Substitutions in a minibinder against ribosomal protein bL9

The target was the large ribosomal subunit protein bL9.

Target sequence: MKVKVILKENIKGVGKKDEIIEVKDGYANNFLFAQNKAVPATPENINKLENKKNKISKNIEREVKHANEIKEILEKNTITLKVKLGKDGKVFGSLGAKEIEEAVKQQLQVEIDKKKMGNDARLKSIGLHNVEIKLYADIKAILKVNVTSL

Starting minibinder sequence: SERERERERLRERLRSMSFKELLEFASENLSVDTLEEFLKKVKGAKNFDEVVEAALELIEEAKSQ

Modelled complex:
Amino acid sequence: MKVKVILKENIKGVGKKDEIIEVKDGYANNFLFAQNKAVPATPENINKLENKKNKISKNIEREVKHANEIKEILEKNTITLKVKLGKDGKVFGSLGAKEIEEAVKQQLQVEIDKKKMGNDARLKSIGLHNVEIKLYADIKAILKVNVTSL
Amino acid sequence: SERERERERLRERLRSMSFKELLEFASENLSVDTLEEFLKKVKGAKNFDEVVEAALELIEEAKSQ
Repeated sequence: MKVKVILKENIKGVGKKDEIIEVKDGYANNFLFAQNKAVPATPENINKLENKKNKISKNIEREVKHANEIKEILEKNTITLKVKLGKDGKVFGSLGAKEIEEAVKQQLQVEIDKKKMGNDARLKSIGLHNVEIKLYADIKAILKVNVTSL
Repeated sequence: SERERERERLRERLRSMSFKELLEFASENLSVDTLEEFLKKVKGAKNFDEVVEAALELIEEAKSQ
């Protein structure tokens, strides 16, 4: 006779933590339950496990939704950075991820993480630039940055 | 070694996935508590390659118990 159990730890050759498996009732009672390595797969215990999984799923949905909302705002707008030109007509100083992050916050009221931008965030010339910003997991946006002279 | 080759094959498989596919794979291979740890790493990751490495690390830790 077999009974359903929820494993509370990985057991080699048997199953993984949180896995619902069928085992012989003698193995369950004399080993798994006796040593607190599993619990019976009762409706209550299954519901507890499902509730944890549902909470995780809802958190992921929230993060993805937020990232996509930010992506939409970033891709529909162009931010402007105003800079001084040097004697040779080149950008004086350096524009990087920090300046872009601040401009996005000030102009679009959006918080982004400067650490999620790459080398294309280092802007050295006047004109329109495309900067990739990684938002969450595999979600990213292309931000248009217009560099103009003061 | 064969273990290192298997790890590299898994890494390449995971890199080819969307995040949705990777999350489904991780959910099948990780406990709920370890999956929560994975998602904290996803939030802190700078790019998708870091997400893949986090998944790979945690899956291997789960196998070695």

The structures and binding effects described here, however plausible, were all computed and not measured.

The first mutant, K46Y, was predicted to bind the target more tightly than the starting design. Lys46, in a binder loop, had only grazed the target's Lys115, Lys116 and Lys134. Tyrosine packed against all three and formed a hydrogen bond to Lys134, although the binder's Lys43 lost a backbone hydrogen bond to Lys116. The ring probably gave the lysines' hydrocarbon stems a surface to lie on while removing a positive charge from their midst. K46Y was carried forward.

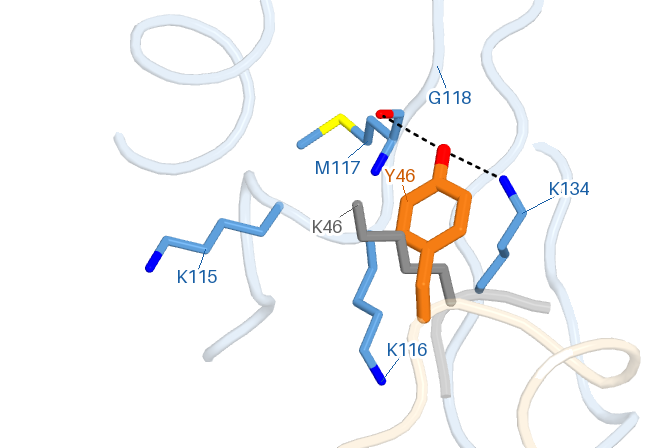
K46Y near target Lys115, Lys116 and Lys134, with the old side chain in gray, the new one in orange and target residues in blue. In every panel, a dashed line is a polar contact in that particular model; the text counts only contacts that most of the models share.

Against the target, the S31Y form performed far worse in the prediction than the best design so far. The binder's loop residue Ser31 had rested against target Lys17, and tyrosine extended that contact to Lys16 and Asp18. Elsewhere, however, the binder's Tyr46 lost both its packing and its hydrogen bond with target Lys134. Accommodating the ring may have disturbed how the rest of the binder sat.

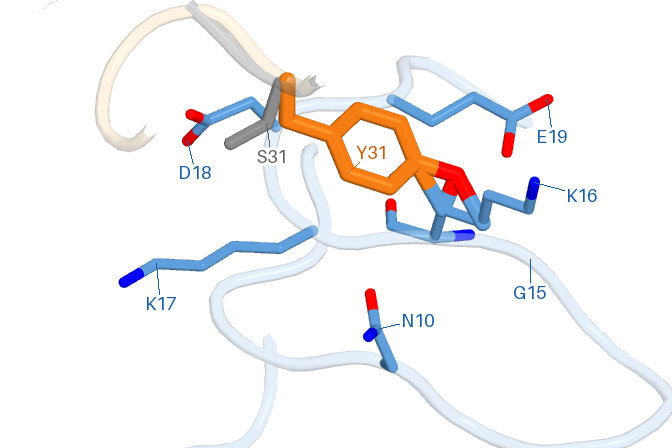
S31Y near target Lys16, Lys17 and Asp18, with the old binder laid onto the new pose.

Mutant A62K showed a loss in computed affinity. In the best design so far, Ala62 in the fourth helix had no consistent partner, and lysine only brushed target Asn10. A salt bridge appeared between binder Asp33 and target Lys17, so the contacts did not account for the loss.

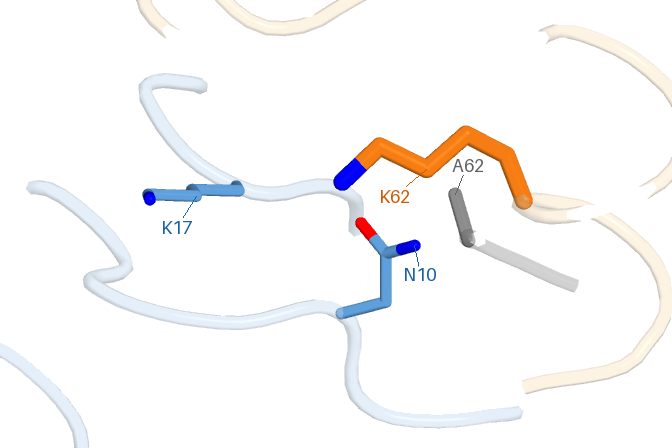
A62K with target Asn10 and Lys17.

When E36D was introduced into the best design so far, predicted binding declined. Glu36, in the binder's third helix, had lain against target Ile56. Aspartate, with the same charge but one methylene fewer, hardly reached it, and binder Tyr46 lost its hydrogen bond to target Lys134. The length of the glutamate therefore seemed to matter.

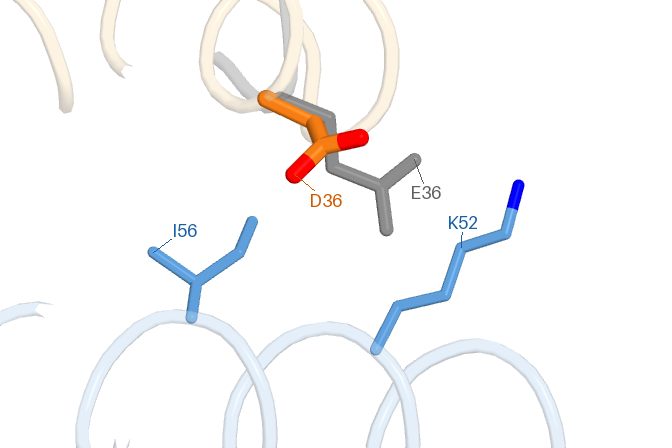
E36D with target Lys52 and Ile56.

The E28G substitution was predicted to be inconsequential. Glu28, in the binder's second helix, had made only glancing contact with target Lys16. Glycine made a backbone hydrogen bond to that residue, and binder Asp33 gained a salt bridge with target Lys17. Glycine's poor helix propensity may have offset these additions, and the substitution was not kept.

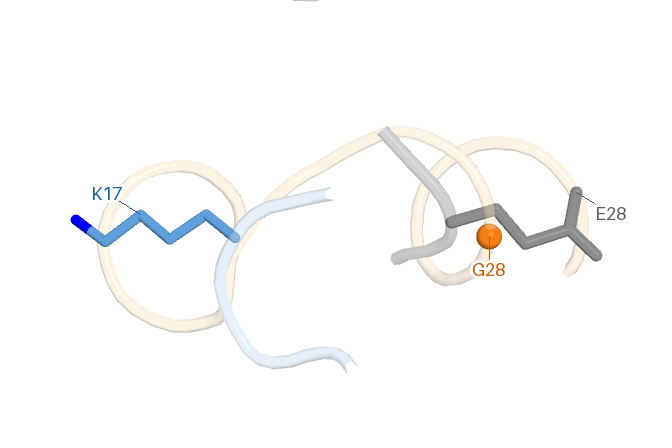
E28G with target Lys17.

The N47T mutant was expected to bind far less tightly than the best design so far. The binder's loop residue Asn47 had packed against target Lys134, whereas threonine scarcely met it. The neighbouring Tyr46 also lost its packing and hydrogen bond with that lysine. Threonine branches close to the backbone and may have distorted the loop that presented both residues. Gaining the salt bridge from binder Asp33 to target Lys17 did not compensate.

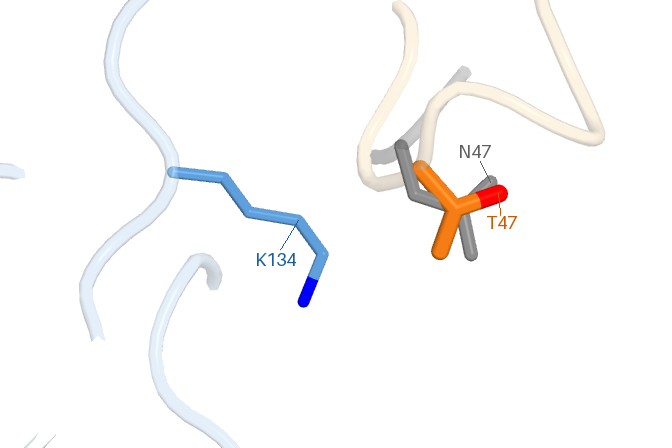
N47T with target Lys134.

The Y46R form fared worse in modelled binding than the best design so far. Like the original lysine, arginine only skimmed target Lys115, Lys116 and Lys134, giving up the tyrosine's packing and hydrogen bond. A backbone hydrogen bond to target Lys116 also passed from binder Ala45 to Lys43, and the binder's Asp33 salt bridge appeared. Both positive side chains had now done worse than tyrosine, suggesting that this lysine-rich patch preferred a neutral ring to another like charge.

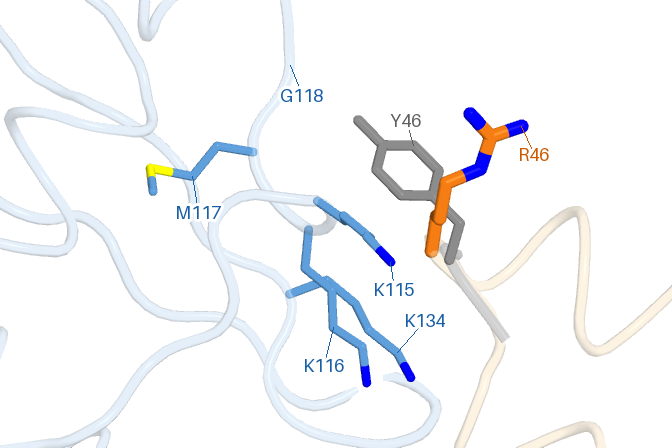
Y46R with target Lys115, Lys116 and Lys134.

Mutant E36P brought a large loss in predicted affinity. The binder's Glu36 had packed against target Ile56, but the proline mutant could not be placed reliably on the target, so its contacts were unknown. Proline lacks the amide hydrogen that helical hydrogen bonding requires, and it plausibly disrupted the third helix as well as sharing aspartate's lack of reach.

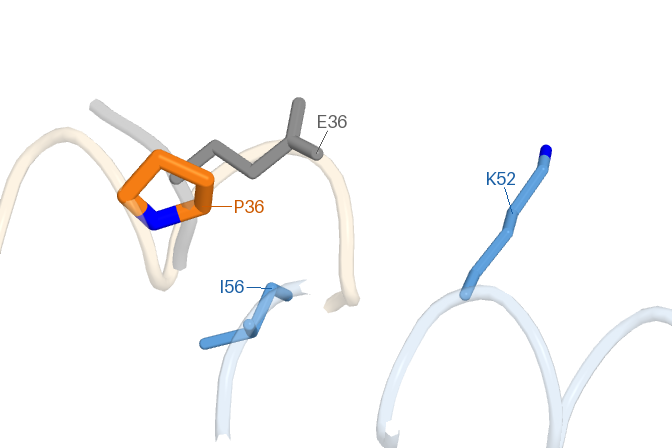
E36P with target Lys52 and Ile56.

With F19Y introduced, predicted binding fell sharply. Phe19, in the binder's second helix, had nestled against target Tyr136, Ala137 and Asp138, with a backbone hydrogen bond to Asp138. No trustworthy bound arrangement emerged for the tyrosine mutant. Since tyrosine adds only a hydroxyl, one possible reading was that the site had no room or no hydrogen-bonding partner for it.

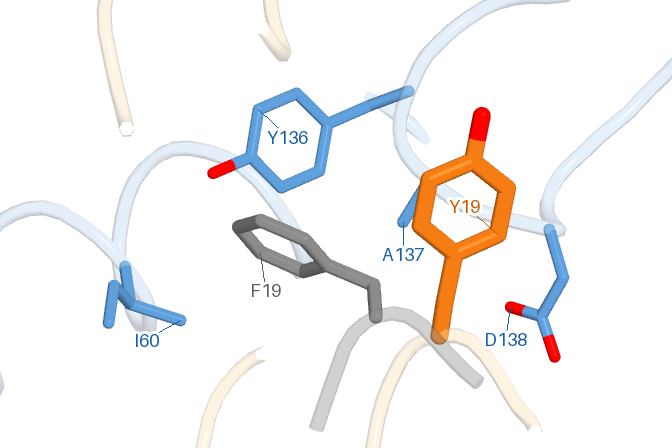
F19Y with target Ile60, Tyr136, Ala137 and Asp138.

The computed verdict on F48L was that it was strongly detrimental. Leucine, in the binder's fourth helix, still touched target Asp138 as Phe48 had. However, binder Phe19 lost its packing and backbone hydrogen bond with Asp138, and binder Tyr46 lost its hydrogen bond to target Lys134. New polar contacts from the binder's Asp33 and Lys43 did not make up for this. The larger ring probably helped hold the surrounding interface in position.

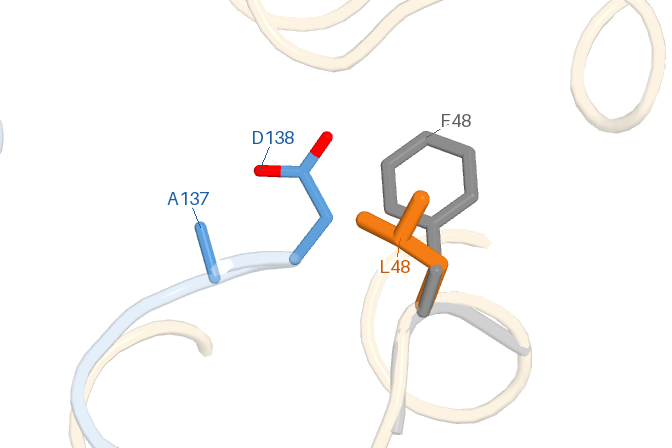
F48L near target Ala137 and Asp138, with the old binder laid onto the new pose.

The L30M mutant was predicted to bind less tightly than the best design so far. Leu30, in a binder loop, had made no lasting contact with the target. With methionine, both this position and binder Ser27 formed backbone hydrogen bonds to target Lys53, and binder Phe19 reached target Ile60 and Val64. Only a salt bridge between binder Asp33 and target Lys52 was lost, so the contacts gave no clear reason for the decline.

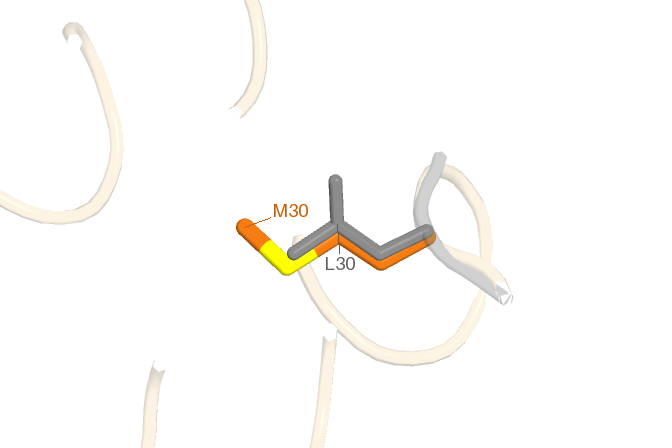
L30M with the old binder laid onto the new pose and no target residue close enough to be drawn.

Against the target, the L39E form was predicted to perform better than the best design so far. Leu39, in the binder's third helix, had packed against target Ile60, whereas glutamate lay against both Ile56 and Ile60, and the binder shifted on the target. Binder Phe19 gained packing with target Ile60 and Val64, and binder Ser27 gained a backbone hydrogen bond to target Lys53. In exchange, the binder's Asp33 and Lys43 lost salt bridges to target Lys52 and Glu63, respectively, and its Val42 left target Ala137.

Glutamate's methylenes can cover hydrophobic side chains while its carboxylate stays in water, and a negative charge may have suited this lysine-rich target. The cause remained uncertain, since several of the same contact changes had accompanied L30M. L39E was carried forward with K46Y.

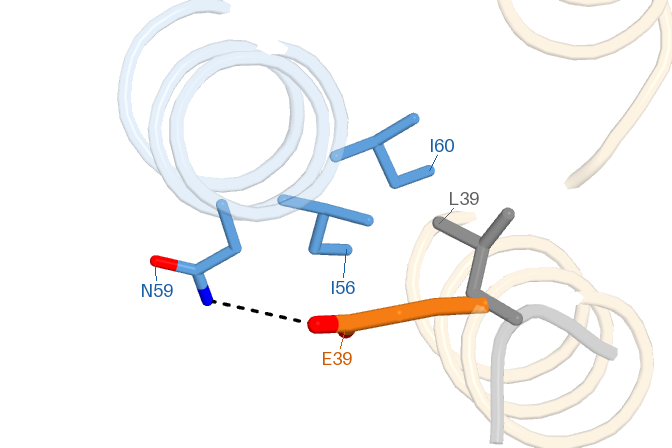
L39E with target Ile56, Asn59 and Ile60.

Mutant D33E, made on this new background, showed essentially no change in computed affinity. Aspartate and glutamate at this position in the binder's third helix both formed a salt bridge with target Lys17. The flexible lysine could presumably meet an acid of either length, and Asp33 was retained.

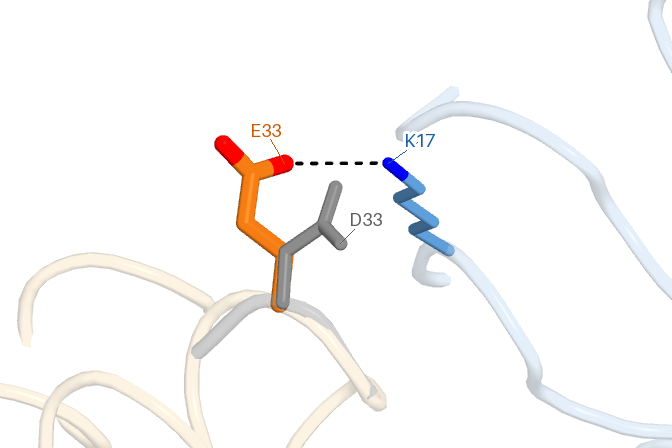
D33E with target Lys17.

When S31N was introduced into the best design so far, modelled binding weakened. The binder's Ser31 now sat against target Lys17 and Asp18, and asparagine kept only Asp18. Further away, binder Phe19 lost its packing with target Asp138, while target Lys134 lost its hydrogen bond with binder Tyr46 and its packing with binder Asn47. As with S31Y, a larger residue here appeared to unsettle other parts of the interface.

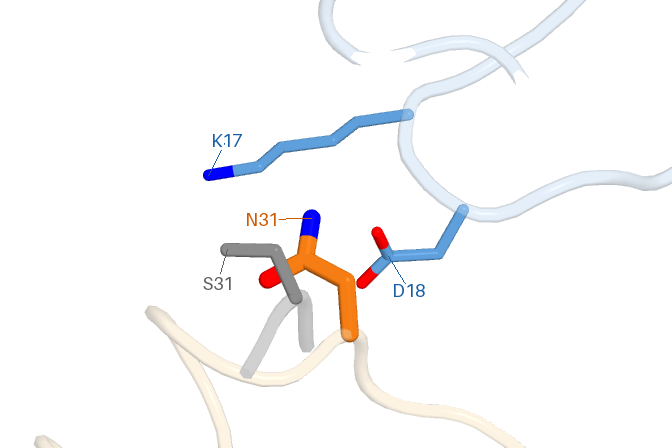
S31N with target Lys17 and Asp18.

The L30Y substitution came out about neutral in the prediction. Tyrosine kept the backbone hydrogen bond to target Lys53 that the binder's Leu30 now made, and binder Val42 regained contact with target Ala137. The side chain seemed to contribute little directly, though methionine's earlier result, on a different background, cautioned against treating the position as free. Leu30 stayed.

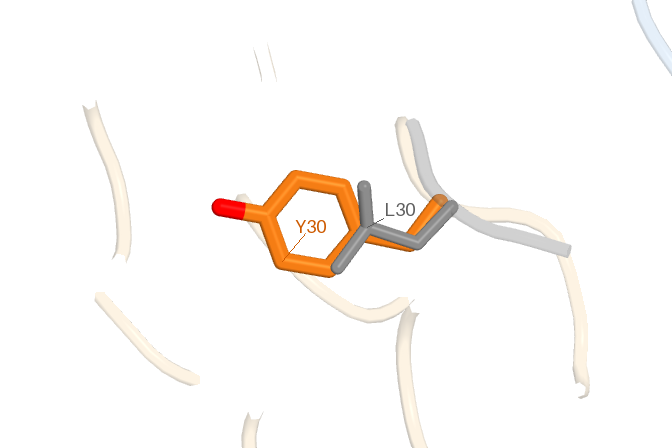
L30Y, with no target residue close enough to be drawn.

The A62S mutant was expected to bind about as well as the best design so far. Alanine and serine in the binder's fourth helix each made only slight contact with target Asn10 and Lys16. This peripheral position apparently accepted another small residue more readily than the long, positive lysine tried earlier. The substitution was not adopted.

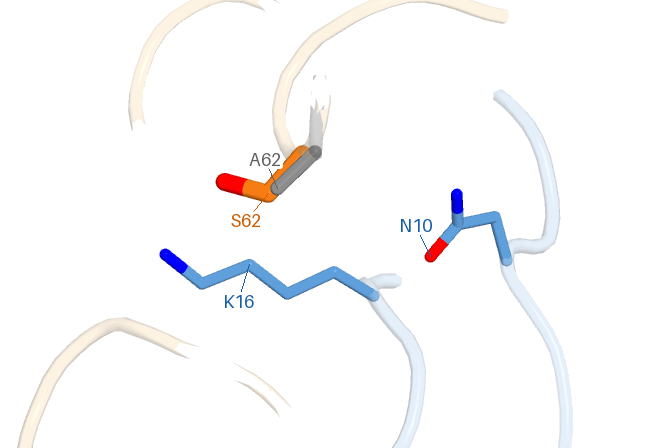
A62S with target Asn10 and Lys16.

The V32F form did worse in predicted binding than the best design so far. Val32, at the start of the binder's third helix, had packed against target Lys52 and Lys53 and made a backbone hydrogen bond to Asp18. Phenylalanine kept these and added packing with target Asp18 and Leu49, while the binder's Asp33 and Lys43 also gained contacts. But binder Ser27 and Leu30 lost their backbone hydrogen bonds to target Lys53, and binder Ser31 came off Asp18. The ring may have wedged the preceding loop away from the target.

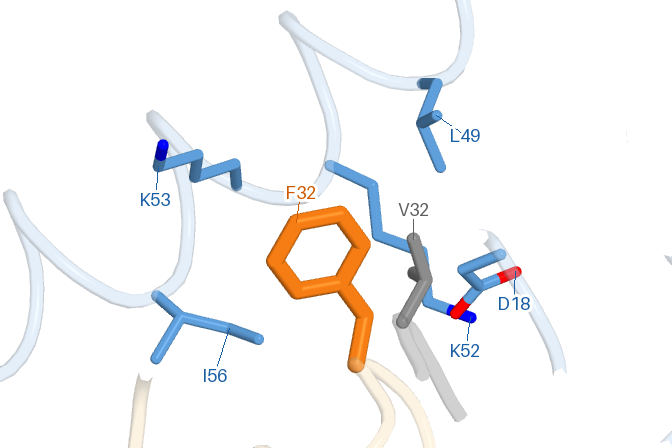
V32F with target Asp18, Leu49, Lys52 and Lys53.

Mutant E39F gave a loss in predicted affinity. Where the binder's Glu39 had lain across target Ile56 and Ile60, phenylalanine met Asn59 and Ile60 and left Ile56. Glutamate had thus outperformed both leucine and phenylalanine, suggesting that a slender side chain with a charged tip suited this spot better than a wholly hydrophobic one.

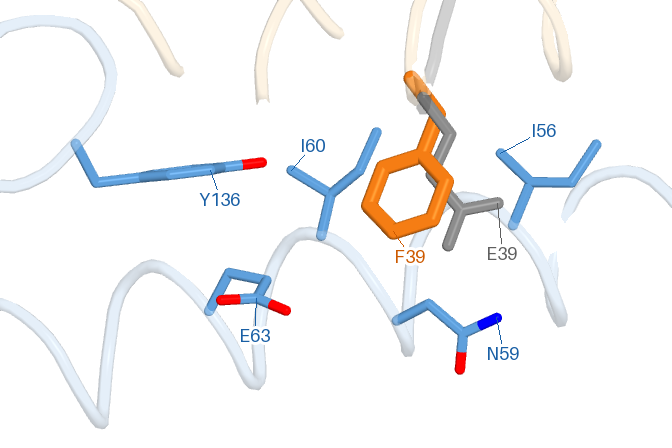
E39F with target Ile56, Asn59 and Ile60.

The best design overall carried K46Y and L39E. It was predicted to bind better than the starting design, and its interface was modelled with confidence.

Final sequence: SERERERERLRERLRSMSFKELLEFASENLSVDTLEEFEKKVKGAYNFDEVVEAALELIEEAKSQ

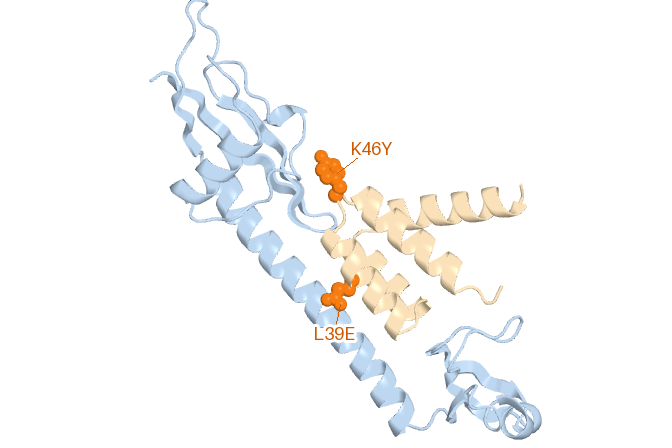
The whole final complex, with the target in pale blue, the binder in pale orange and the side chains introduced by K46Y and L39E as orange spheres.

For this target, the predictions favored tyrosine at binder position 46, lying against target Lys116 and Lys134 and hydrogen bonding to the latter, with Asn47 beside it. They favored phenylalanine at binder positions 19 and 48, against target Ala137 and Asp138, with Phe19 also reaching Tyr136, Ile60 and Val64. Along the target helix bearing Ile56 and Ile60, they preferred glutamate at binder positions 36 and 39. The binder's Leu23 and Leu35 packed there too but were never varied. Near target Lys17, Asp18 and Lys53, they favored the binder's compact Ser31 and Val32, and accepted either acid at position 33.

The things to avoid in the binder, by these predictions, were positive side chains at 46 or 62, extra bulk at 31 or 32, aspartate or proline at 36, a large hydrophobic residue at 39 and methionine at 30. Even the modest-looking F19Y, N47T and F48L carried large predicted costs. Added contacts alone were a poor guide, because a side chain that touched more of the target sometimes came at the expense of packing and hydrogen bonds elsewhere.